# Reading a nanobody interface with a GYD domain protein, edit by edit

The target is a GYD domain-containing protein from Pseudomonadota.

Target sequence: MALETYLVQVAFTAEAMAGLVKHPENRLSSMIPIVEKMGGKFIGSWISFGEYDSIAVIEMPDHVHIKAFSMAAMAGGGLRHFHITPMISFEKGVEAMKLAGSLAYQAPQED

Starting nanobody, numbered sequentially along the chain: EVQLVESGGGVVQPGGSLRLSCAASGFTLGDYIMYWYRQAAGIERELIAIIGPDGSTNYVDSVKGRFTISRDNSENTMYLQMNSLRAEDTGLYYCARFVLVPNPEEYRLDLEDHWGQGTLVTVSS

The two are predicted to dock like this:
């Protein structure tokens, strides 16, 4: 199946984080089956430092699938931020580089 | 009440064709992302094809170019046209709909899944 790849960064509300500190758990265990049933693949997740509390790499069939997942996750509460960065493979990046080179700028006084 | 009913399965020789149907009731099929899954004996269900409300489609590599998902909104029915069938295509074929249900009281996201009963496809010489 052709899947698109996304970097997902989430930030918890203060209330949700307080609950996790008191009762630690990996909330991702309930999300993995949902992503997989939607035809996606859960690649990995990490606790992160800085503005976001965790990151994940997820594959989904298309942009509608990942956006619906993000909307529903936000409606489920406990999140103050859900940021999605679509990503392409390095091989697709090379294709983009070759295309950019074929669009090379020409100086205005040529010819 | 949401119902999905698959039909059109049967026994075919390798290289043959079948057309499966998924009749929906209790909802408008064309408003949802719809899925075809299959299950070979002793294996977990495998997603094979997706159709979106806009008619966009996606397929797993093992069926791409051989299977075509489509729908007829006037009949509230989705189809899977299967060509160039192989022995490894043998299995029980299901259509499905998934609905994401937020649960803000529990700070979680739930999934409602709706499946048909399945229709059996057997590819044998």
């Amino acid at each position: 199946m052709a899947l698109e790849t996304y970097l997902v960064q989430v930030a918890f509300t203060a209330e949700a984080m307080a609950g996790l500190v008191k009762h630690p758990e990996n909330r991702l265990s309930s999300m993995i089956p949902i992503v997989e049933k939607m035809g996606g693949k859960f690649i990995g997740s990490w606790i992160s430092f800085g503005e976001y509390d965790s990151i994940a790499v997820i594959e989904m069939p298309d942009h509608v699938h990942i956006k619906a997942f993000s909307m529903a996750a936000m409606a489920g509460g406990g999140l103050r931020h859900f940021h999605i960065t679509p990503m392409i493979s390095f091989e697709k990046g090379v294709e983009a580089m070759k295309l950019a080179g074929s669009l090379a700028y020409q100086a205005p006084q040529e010819d | 009440e949401v119902q999905l009913v698959e039909s059109g399965g049967g026994v075919v020789q390798p290289g043959g064709s079948l057309r499966l149907s998924c009749a929906a009731s209790g909802f408008t099929l064309g408003d949802y992302i719809m899925y075809w899954y299959r299950q070979a004996a002793g294996i977990e269900r495998e997603l094979i094809a997706i159709i979106g409300p806009d008619g966009s489609t996606n397929y797993v590599d093992s069926v791409k170019g051989r299977f075509t998902i489509s729908r007829d909104n006037s009949e509230n029915t989705m189809y899977l046209q299967m060509n160039s069938l192989r022995a490894e295509d043998t299995g029980l074929y299901y259509c499905a709909r998934f609905v994401l249900v937020p649960n803000p009281e529990e700070y979680r996201l739930d999934l409602e899944d709706h499946w048909g009963q399945g229709t059996l496809v057997t590819v044998s010489s």

All structures here are computed, and each edit's effect is inferred from those predictions rather than measured.

## CDR3 and the target's helices

Q: With the starting nanobody as the template, what does reversing a CDR3 charge with R108E do?

A: Predicted affinity hardly moves, and the template stays. Arginine only grazes target G76, and glutamate only grazes target R27 and G76. Neither side chain is much engaged, which may be why the sign of the charge matters so little.

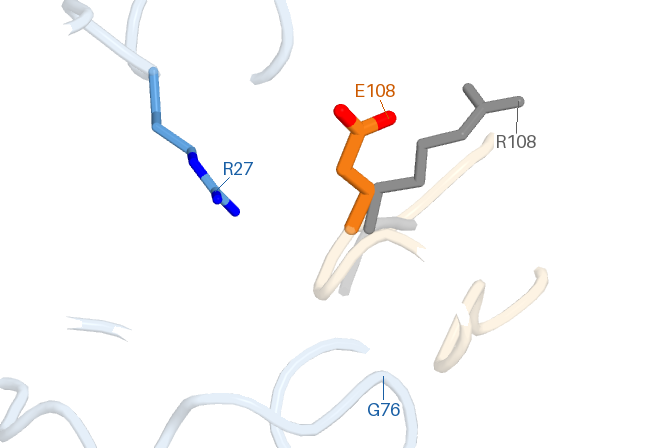
R108E beside target R27 and G76, with the old side chain gray, the new one orange and target residues blue. In every panel, a dashed line is a polar contact in that particular model; some don't hold up in repeat predictions, and the text doesn't count them.

Q: What comes of moving a side-chain branch closer to the backbone, with L109I in CDR3?

A: A predicted gain, and this mutant becomes the template. Leucine rests against target M31, F69 and A72. Isoleucine keeps these and adds I34 and A73, while binder Y107 picks up target A16. The two isomers are similarly hydrophobic, so shape probably explains the better fit to this nonpolar surface between helices.

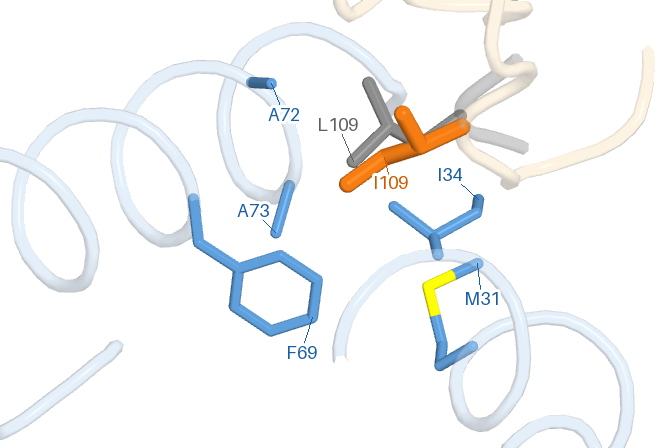
L109I among target M31, I34, F69, A72 and A73.

Q: How does an aromatic ring fare two residues along, with L111F?

A: It is expected to reduce affinity, so leucine stays. Both side chains lie against target I34 and K37. The ring reaches no new partner, and its rigid bulk may be harder to accommodate against this helix.

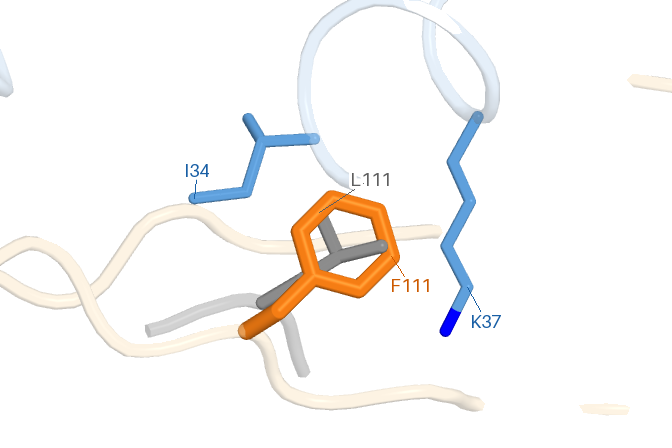
L111F with target I34 and K37.

Q: And what about a ring earlier in CDR3, with P102Y?

A: The predicted loss is large, and the edit is dropped. Proline sits against target A75, and tyrosine covers G76 as well. Elsewhere, however, binder L100 loses target M38, binder I109 loses target F69, and binder N58 loses its hydrogen bond to the target's A2 backbone. Such scattered losses suggest that the ring pushes the binder out of position.

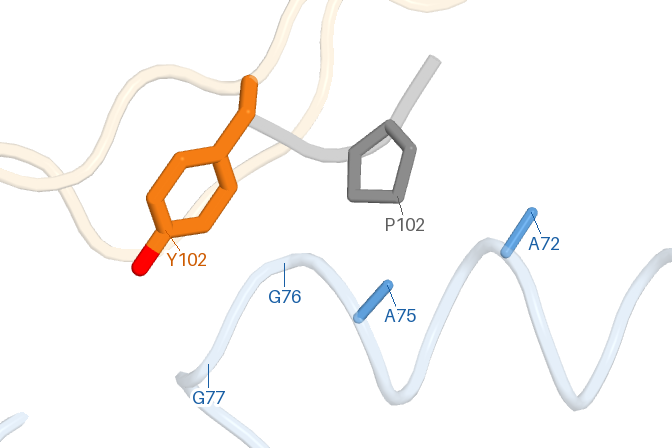
P102Y near target A72, A75, G76 and G77.

## CDR1 and CDR2

Q: Y35T in CDR1 keeps a hydroxyl on a smaller side chain. What follows?

A: This mutant is expected to reduce affinity sharply and is set aside. Tyrosine leans on target M38 and hydrogen-bonds to target H65, a span that threonine is probably too short to cover. The mutant cannot be placed reliably on the target, so its own contacts are unknown.

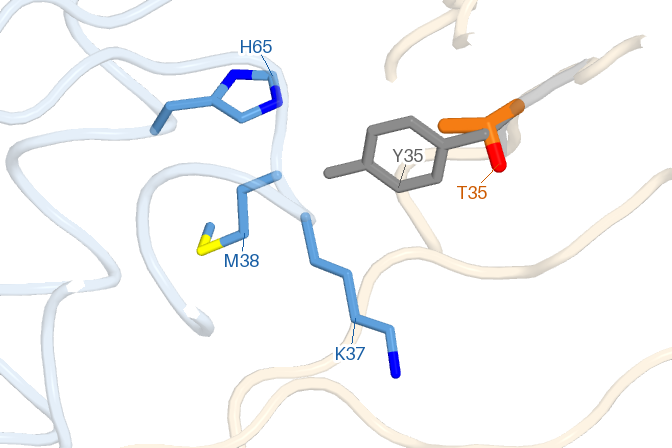
Y35T laid onto the template's pose, with target K37, M38 and H65.

Q: What happens when N58Y replaces a small amide in CDR2?

A: The template holds, because the predicted loss is large. Asparagine touches target M1 and hydrogen-bonds to the backbone of target A2. Tyrosine trades these for target L3 and P61, and binder L47, I50 and V60 all lose M1 too. The compact asparagine appears to help seat the target's N-terminus among these nonpolar side chains.

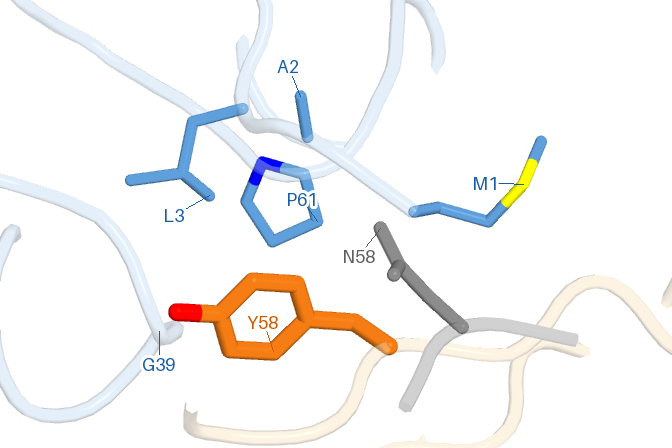
N58Y with target M1, A2, L3, G39 and P61.

## CDR3 near target A75

Q: Suppose proline gives way to a residue of similar size, with P102V?

A: Predicted affinity is about level, and proline stays. Valine keeps target A75 and adds A72, while binder I109 loses target F69. The changes may offset each other, and proline's rigid ring seems unnecessary here.

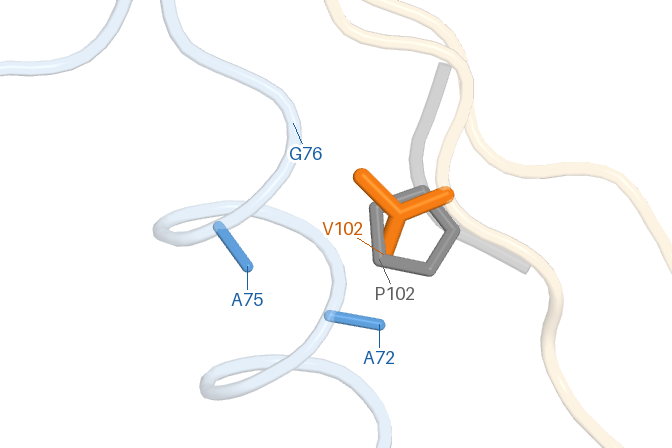
P102V next to target A72, A75 and G76.

Q: What if P102G removes the side chain altogether?

A: This edit is expected to enhance affinity and joins L109I in the template. Where proline pressed on target A75, glycine only skims A72, A75 and G76, but binder L100 now reaches target F69. Less bulk or a freer backbone may let the loop settle so that a neighbor packs better.

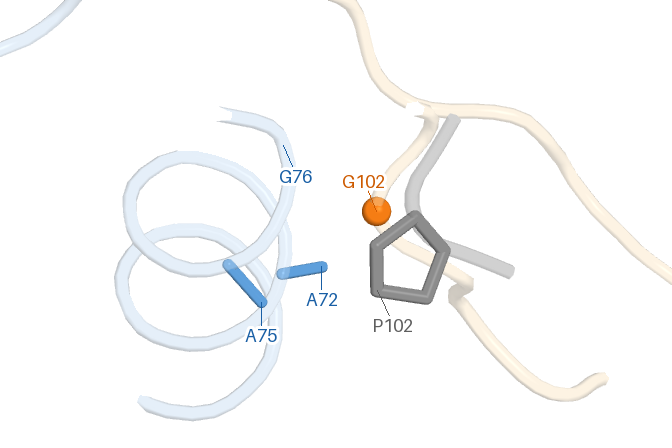
P102G facing target A72, A75 and G76.

## CDR1 near target H65

Q: What does I33Y, from aliphatic to aromatic, do in CDR1?

A: It brings a predicted gain and is carried forward in the template. Isoleucine meets only target H65. Tyrosine spreads over target D62, V64 and H65 and hydrogen-bonds to D62, while binder L111 gains target M38. A broad ring tipped with a hydroxyl plausibly suits this mixture of polar and nonpolar groups.

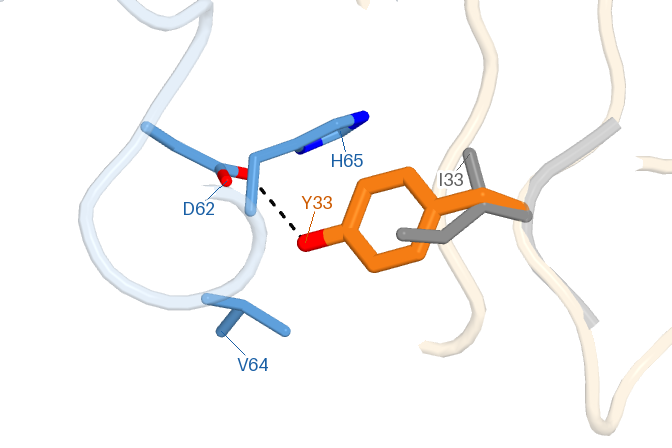
I33Y with target D62, V64 and H65.

## Along the CDR3 loop

Q: Does removing an acidic side chain with D110G make a difference?

A: Very little is predicted, so the template is unchanged. Aspartate and glycine both just brush target I34. Although it lies between binder I109 and L111, this position seems to take little part in their packing.

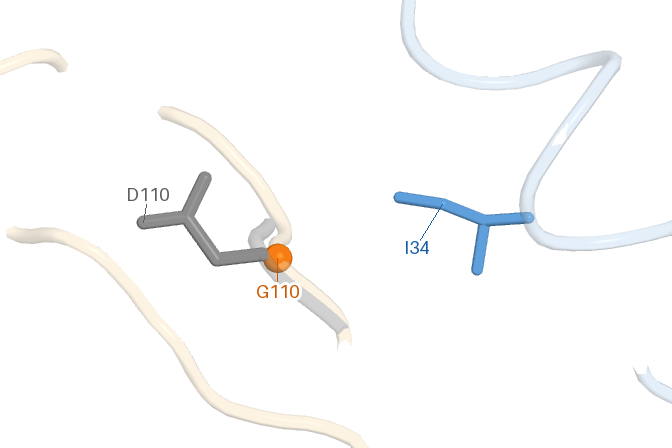
D110G beside target I34.

Q: What about adding a positive charge with N103R?

A: The prediction is essentially a tie, and asparagine remains. Either residue makes only glancing contact with target G76, and the arginine finds no acidic partner on the target.

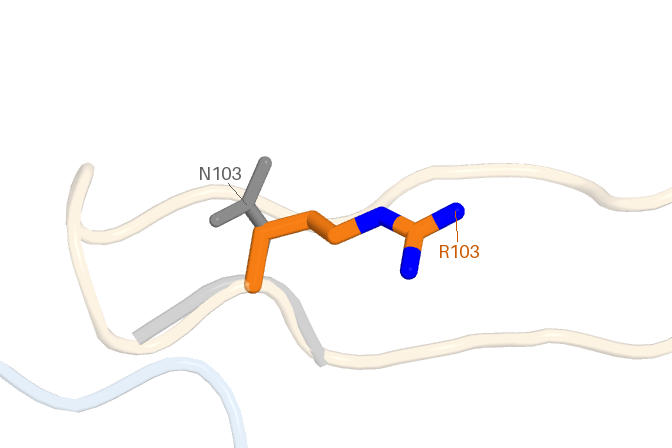
N103R, with no target residue close enough to be drawn.

Q: How does G102I, which puts a branched side chain on the loop, compare with the template?

A: It gives a predicted loss, so glycine is kept. Isoleucine firms up the contact with target A75, but binder L100 shifts from target F69 to A72. Packing also disappears between binder Y33 and target D62, and between binder L111 and target M38. Together with proline, valine and tyrosine, this suggests that bulk at 102 costs contacts elsewhere.

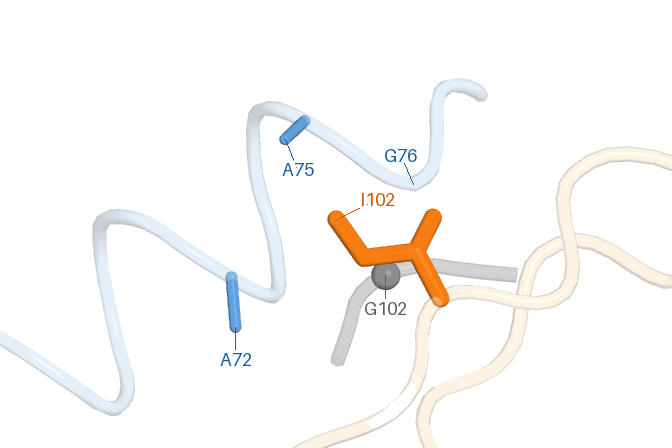
G102I near target A72, A75 and G76.

## CDR2 near the target's N-terminus

Q: What does the isoleucine-to-tyrosine swap do in CDR2, as I50Y?

A: Here it is expected to reduce affinity and is not kept. Tyrosine retains isoleucine's contacts with target M1 and P61 and adds H65. Meanwhile binder Y33 no longer packs against target D62, nor binder L111 against target M38. The ring may crowd the area around H65, which binder Y33 and Y35 already occupy.

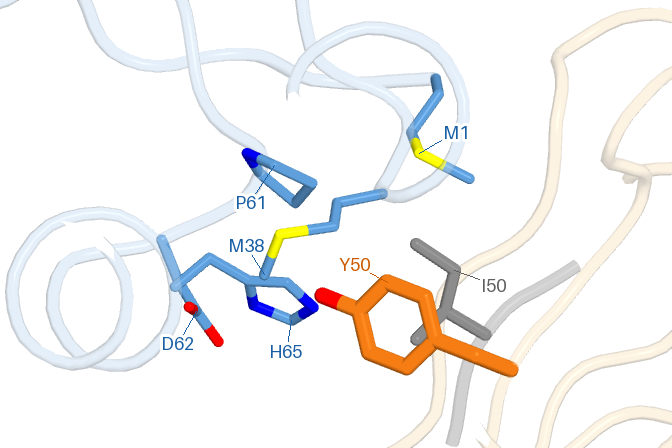
I50Y among target M1, M38, P61, D62 and H65.

## Across CDR3 and CDR1

Q: What is the effect of loosening the CDR3 backbone with P104S?

A: No real change in affinity is predicted, and the template stands. Proline and serine alike sit at the fringe of target A75 and G76, so neither rigidity nor a hydroxyl seems important here.

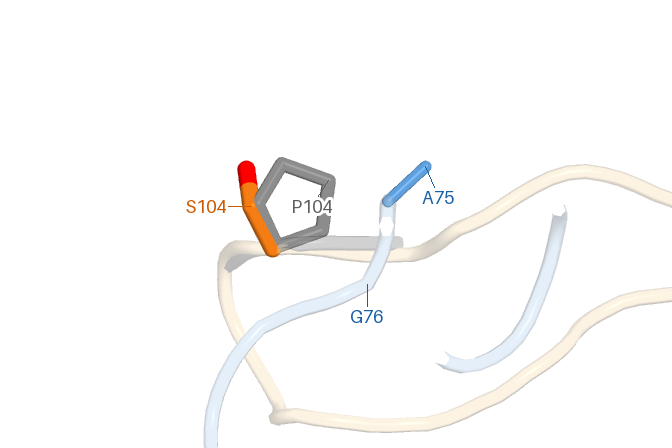
P104S with target A75 and G76.

Q: How does a positive charge fare in CDR1, with Y33R?

A: The result is a large predicted loss, and tyrosine stays. Arginine keeps target V64 and H65 and forms a salt bridge with D62, in place of tyrosine's hydrogen bond and packing there. These contacts do not explain so large a drop. One possibility is that the salt bridge fails to repay the cost of stripping water from the charges and ordering a flexible side chain.

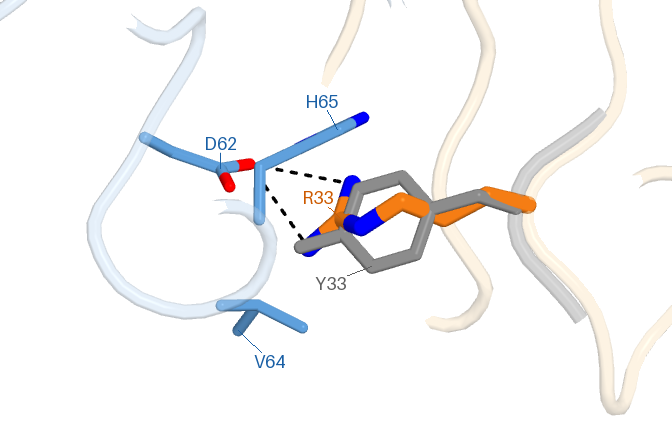
Y33R beside target D62, V64 and H65.

## CDR3 along target R27 to M38

Q: What does neutralizing a glutamate with E106Q do?

A: Predicted affinity stays about where it was, so the edit is left behind. Glutamate 106 has a backbone hydrogen bond with target R27, whereas glutamine has no consistent target contact. That bond apparently contributes little.

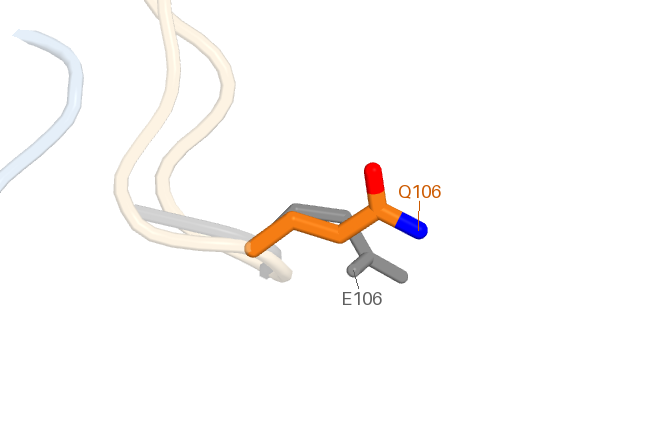
E106Q, with no target residue near enough to be shown.

Q: And if L111T makes a hydrophobic position smaller and polar?

A: It comes out roughly even in predicted affinity, and the template keeps leucine. Threonine exchanges packing against target I34, K37 and M38 for a hydrogen bond to K37. Binder L100 gains target A72, and binder Y107 swaps a backbone hydrogen bond with target R27 for packing. Binder Y33 and Y35 lose packing against target D62 and M38, respectively. These shifts may cancel, and the position seems to tolerate a smaller residue better than phenylalanine.

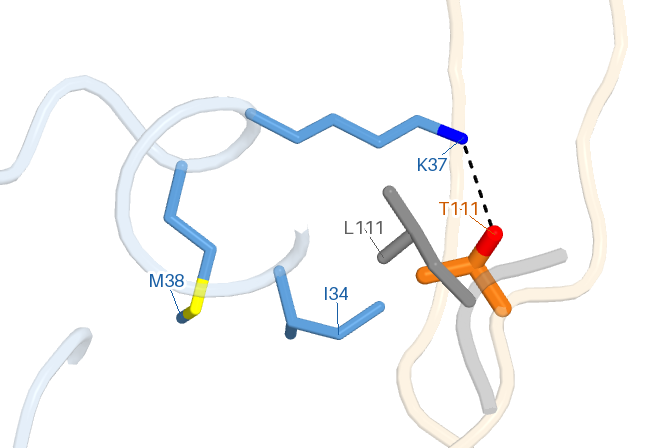
L111T with target I34, K37 and M38.

Q: What follows when R108Y exchanges a charge for a ring?

A: Neither gain nor loss is predicted, and arginine is retained. In this template it hydrogen-bonds to target S30. Tyrosine rests against S30 instead, and binder L111 loses target M38. As with glutamate earlier, the position appears to accept very different chemistry.

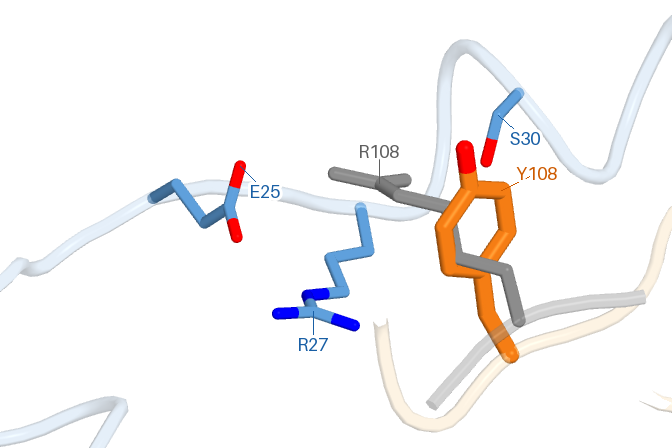
R108Y near target E25, R27 and S30.

Q: What about exchanging a ring for a charge at the base of CDR3, with F98R?

A: Affinity is expected to be much the same, and the template is unchanged. Phenylalanine lies against target K37 and M38. Arginine keeps M38 but brings its positive charge close to that of K37. Binder D113 loses its salt bridge to that lysine, and binder Y35 loses target M38. These changes look unfavorable, so the contacts do not explain the tie.

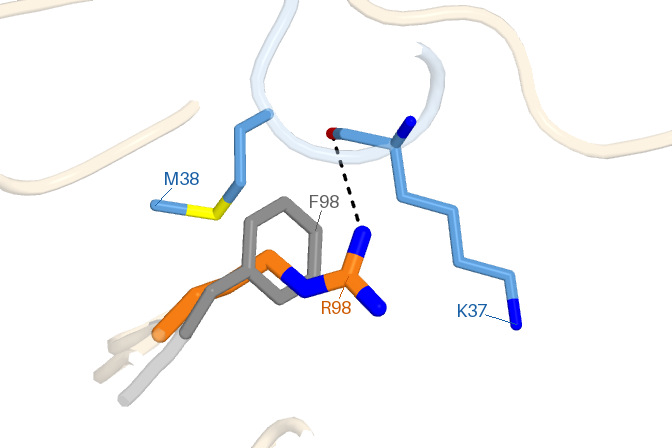
F98R beside target K37 and M38.

## The whole interface

The best design of the series carries L109I+P102G+I33Y, a large predicted gain over the start, and its interface is modelled with confidence.

Final sequence: EVQLVESGGGVVQPGGSLRLSCAASGFTLGDYYMYWYRQAAGIERELIAIIGPDGSTNYVDSVKGRFTISRDNSENTMYLQMNSLRAEDTGLYYCARFVLVGNPEEYRIDLEDHWGQGTLVTVSS

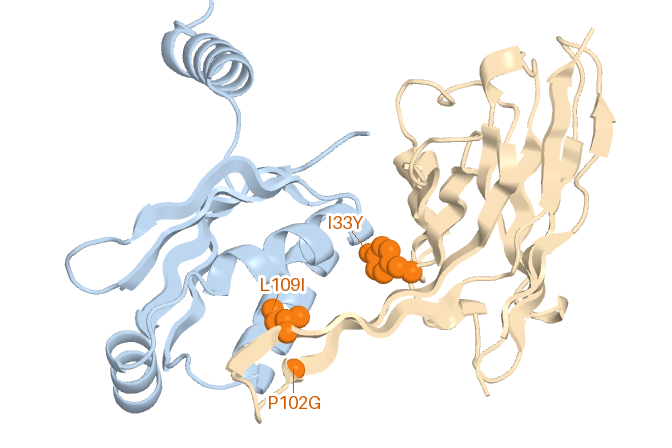
The final complex, with the target pale blue, the binder pale orange and the side chains that differ from the start as orange spheres.

In CDR3, the predictions favor nonpolar side chains against the target's helices: isoleucine at 109 on target I34, F69, A72 and A73, supported by binder L100. They favor glycine at 102, apparently for the room it leaves. In CDR1 they favor tyrosines at 33 and 35, which combine packing with hydrogen bonds to target D62 and H65. At the target's N-terminus they favor the compact binder residues N58 and I50, which surround target M1 together with framework L47 and V60.

Binder positions 98, 103, 104, 106, 108 and 110 tolerate the edits tried, with no predicted benefit. The predictions argue against aromatic bulk at 50, 58, 102 and 111, isoleucine in place of glycine at 102, shortening Y35 to threonine, and arginine at 33, even with an acidic partner within reach.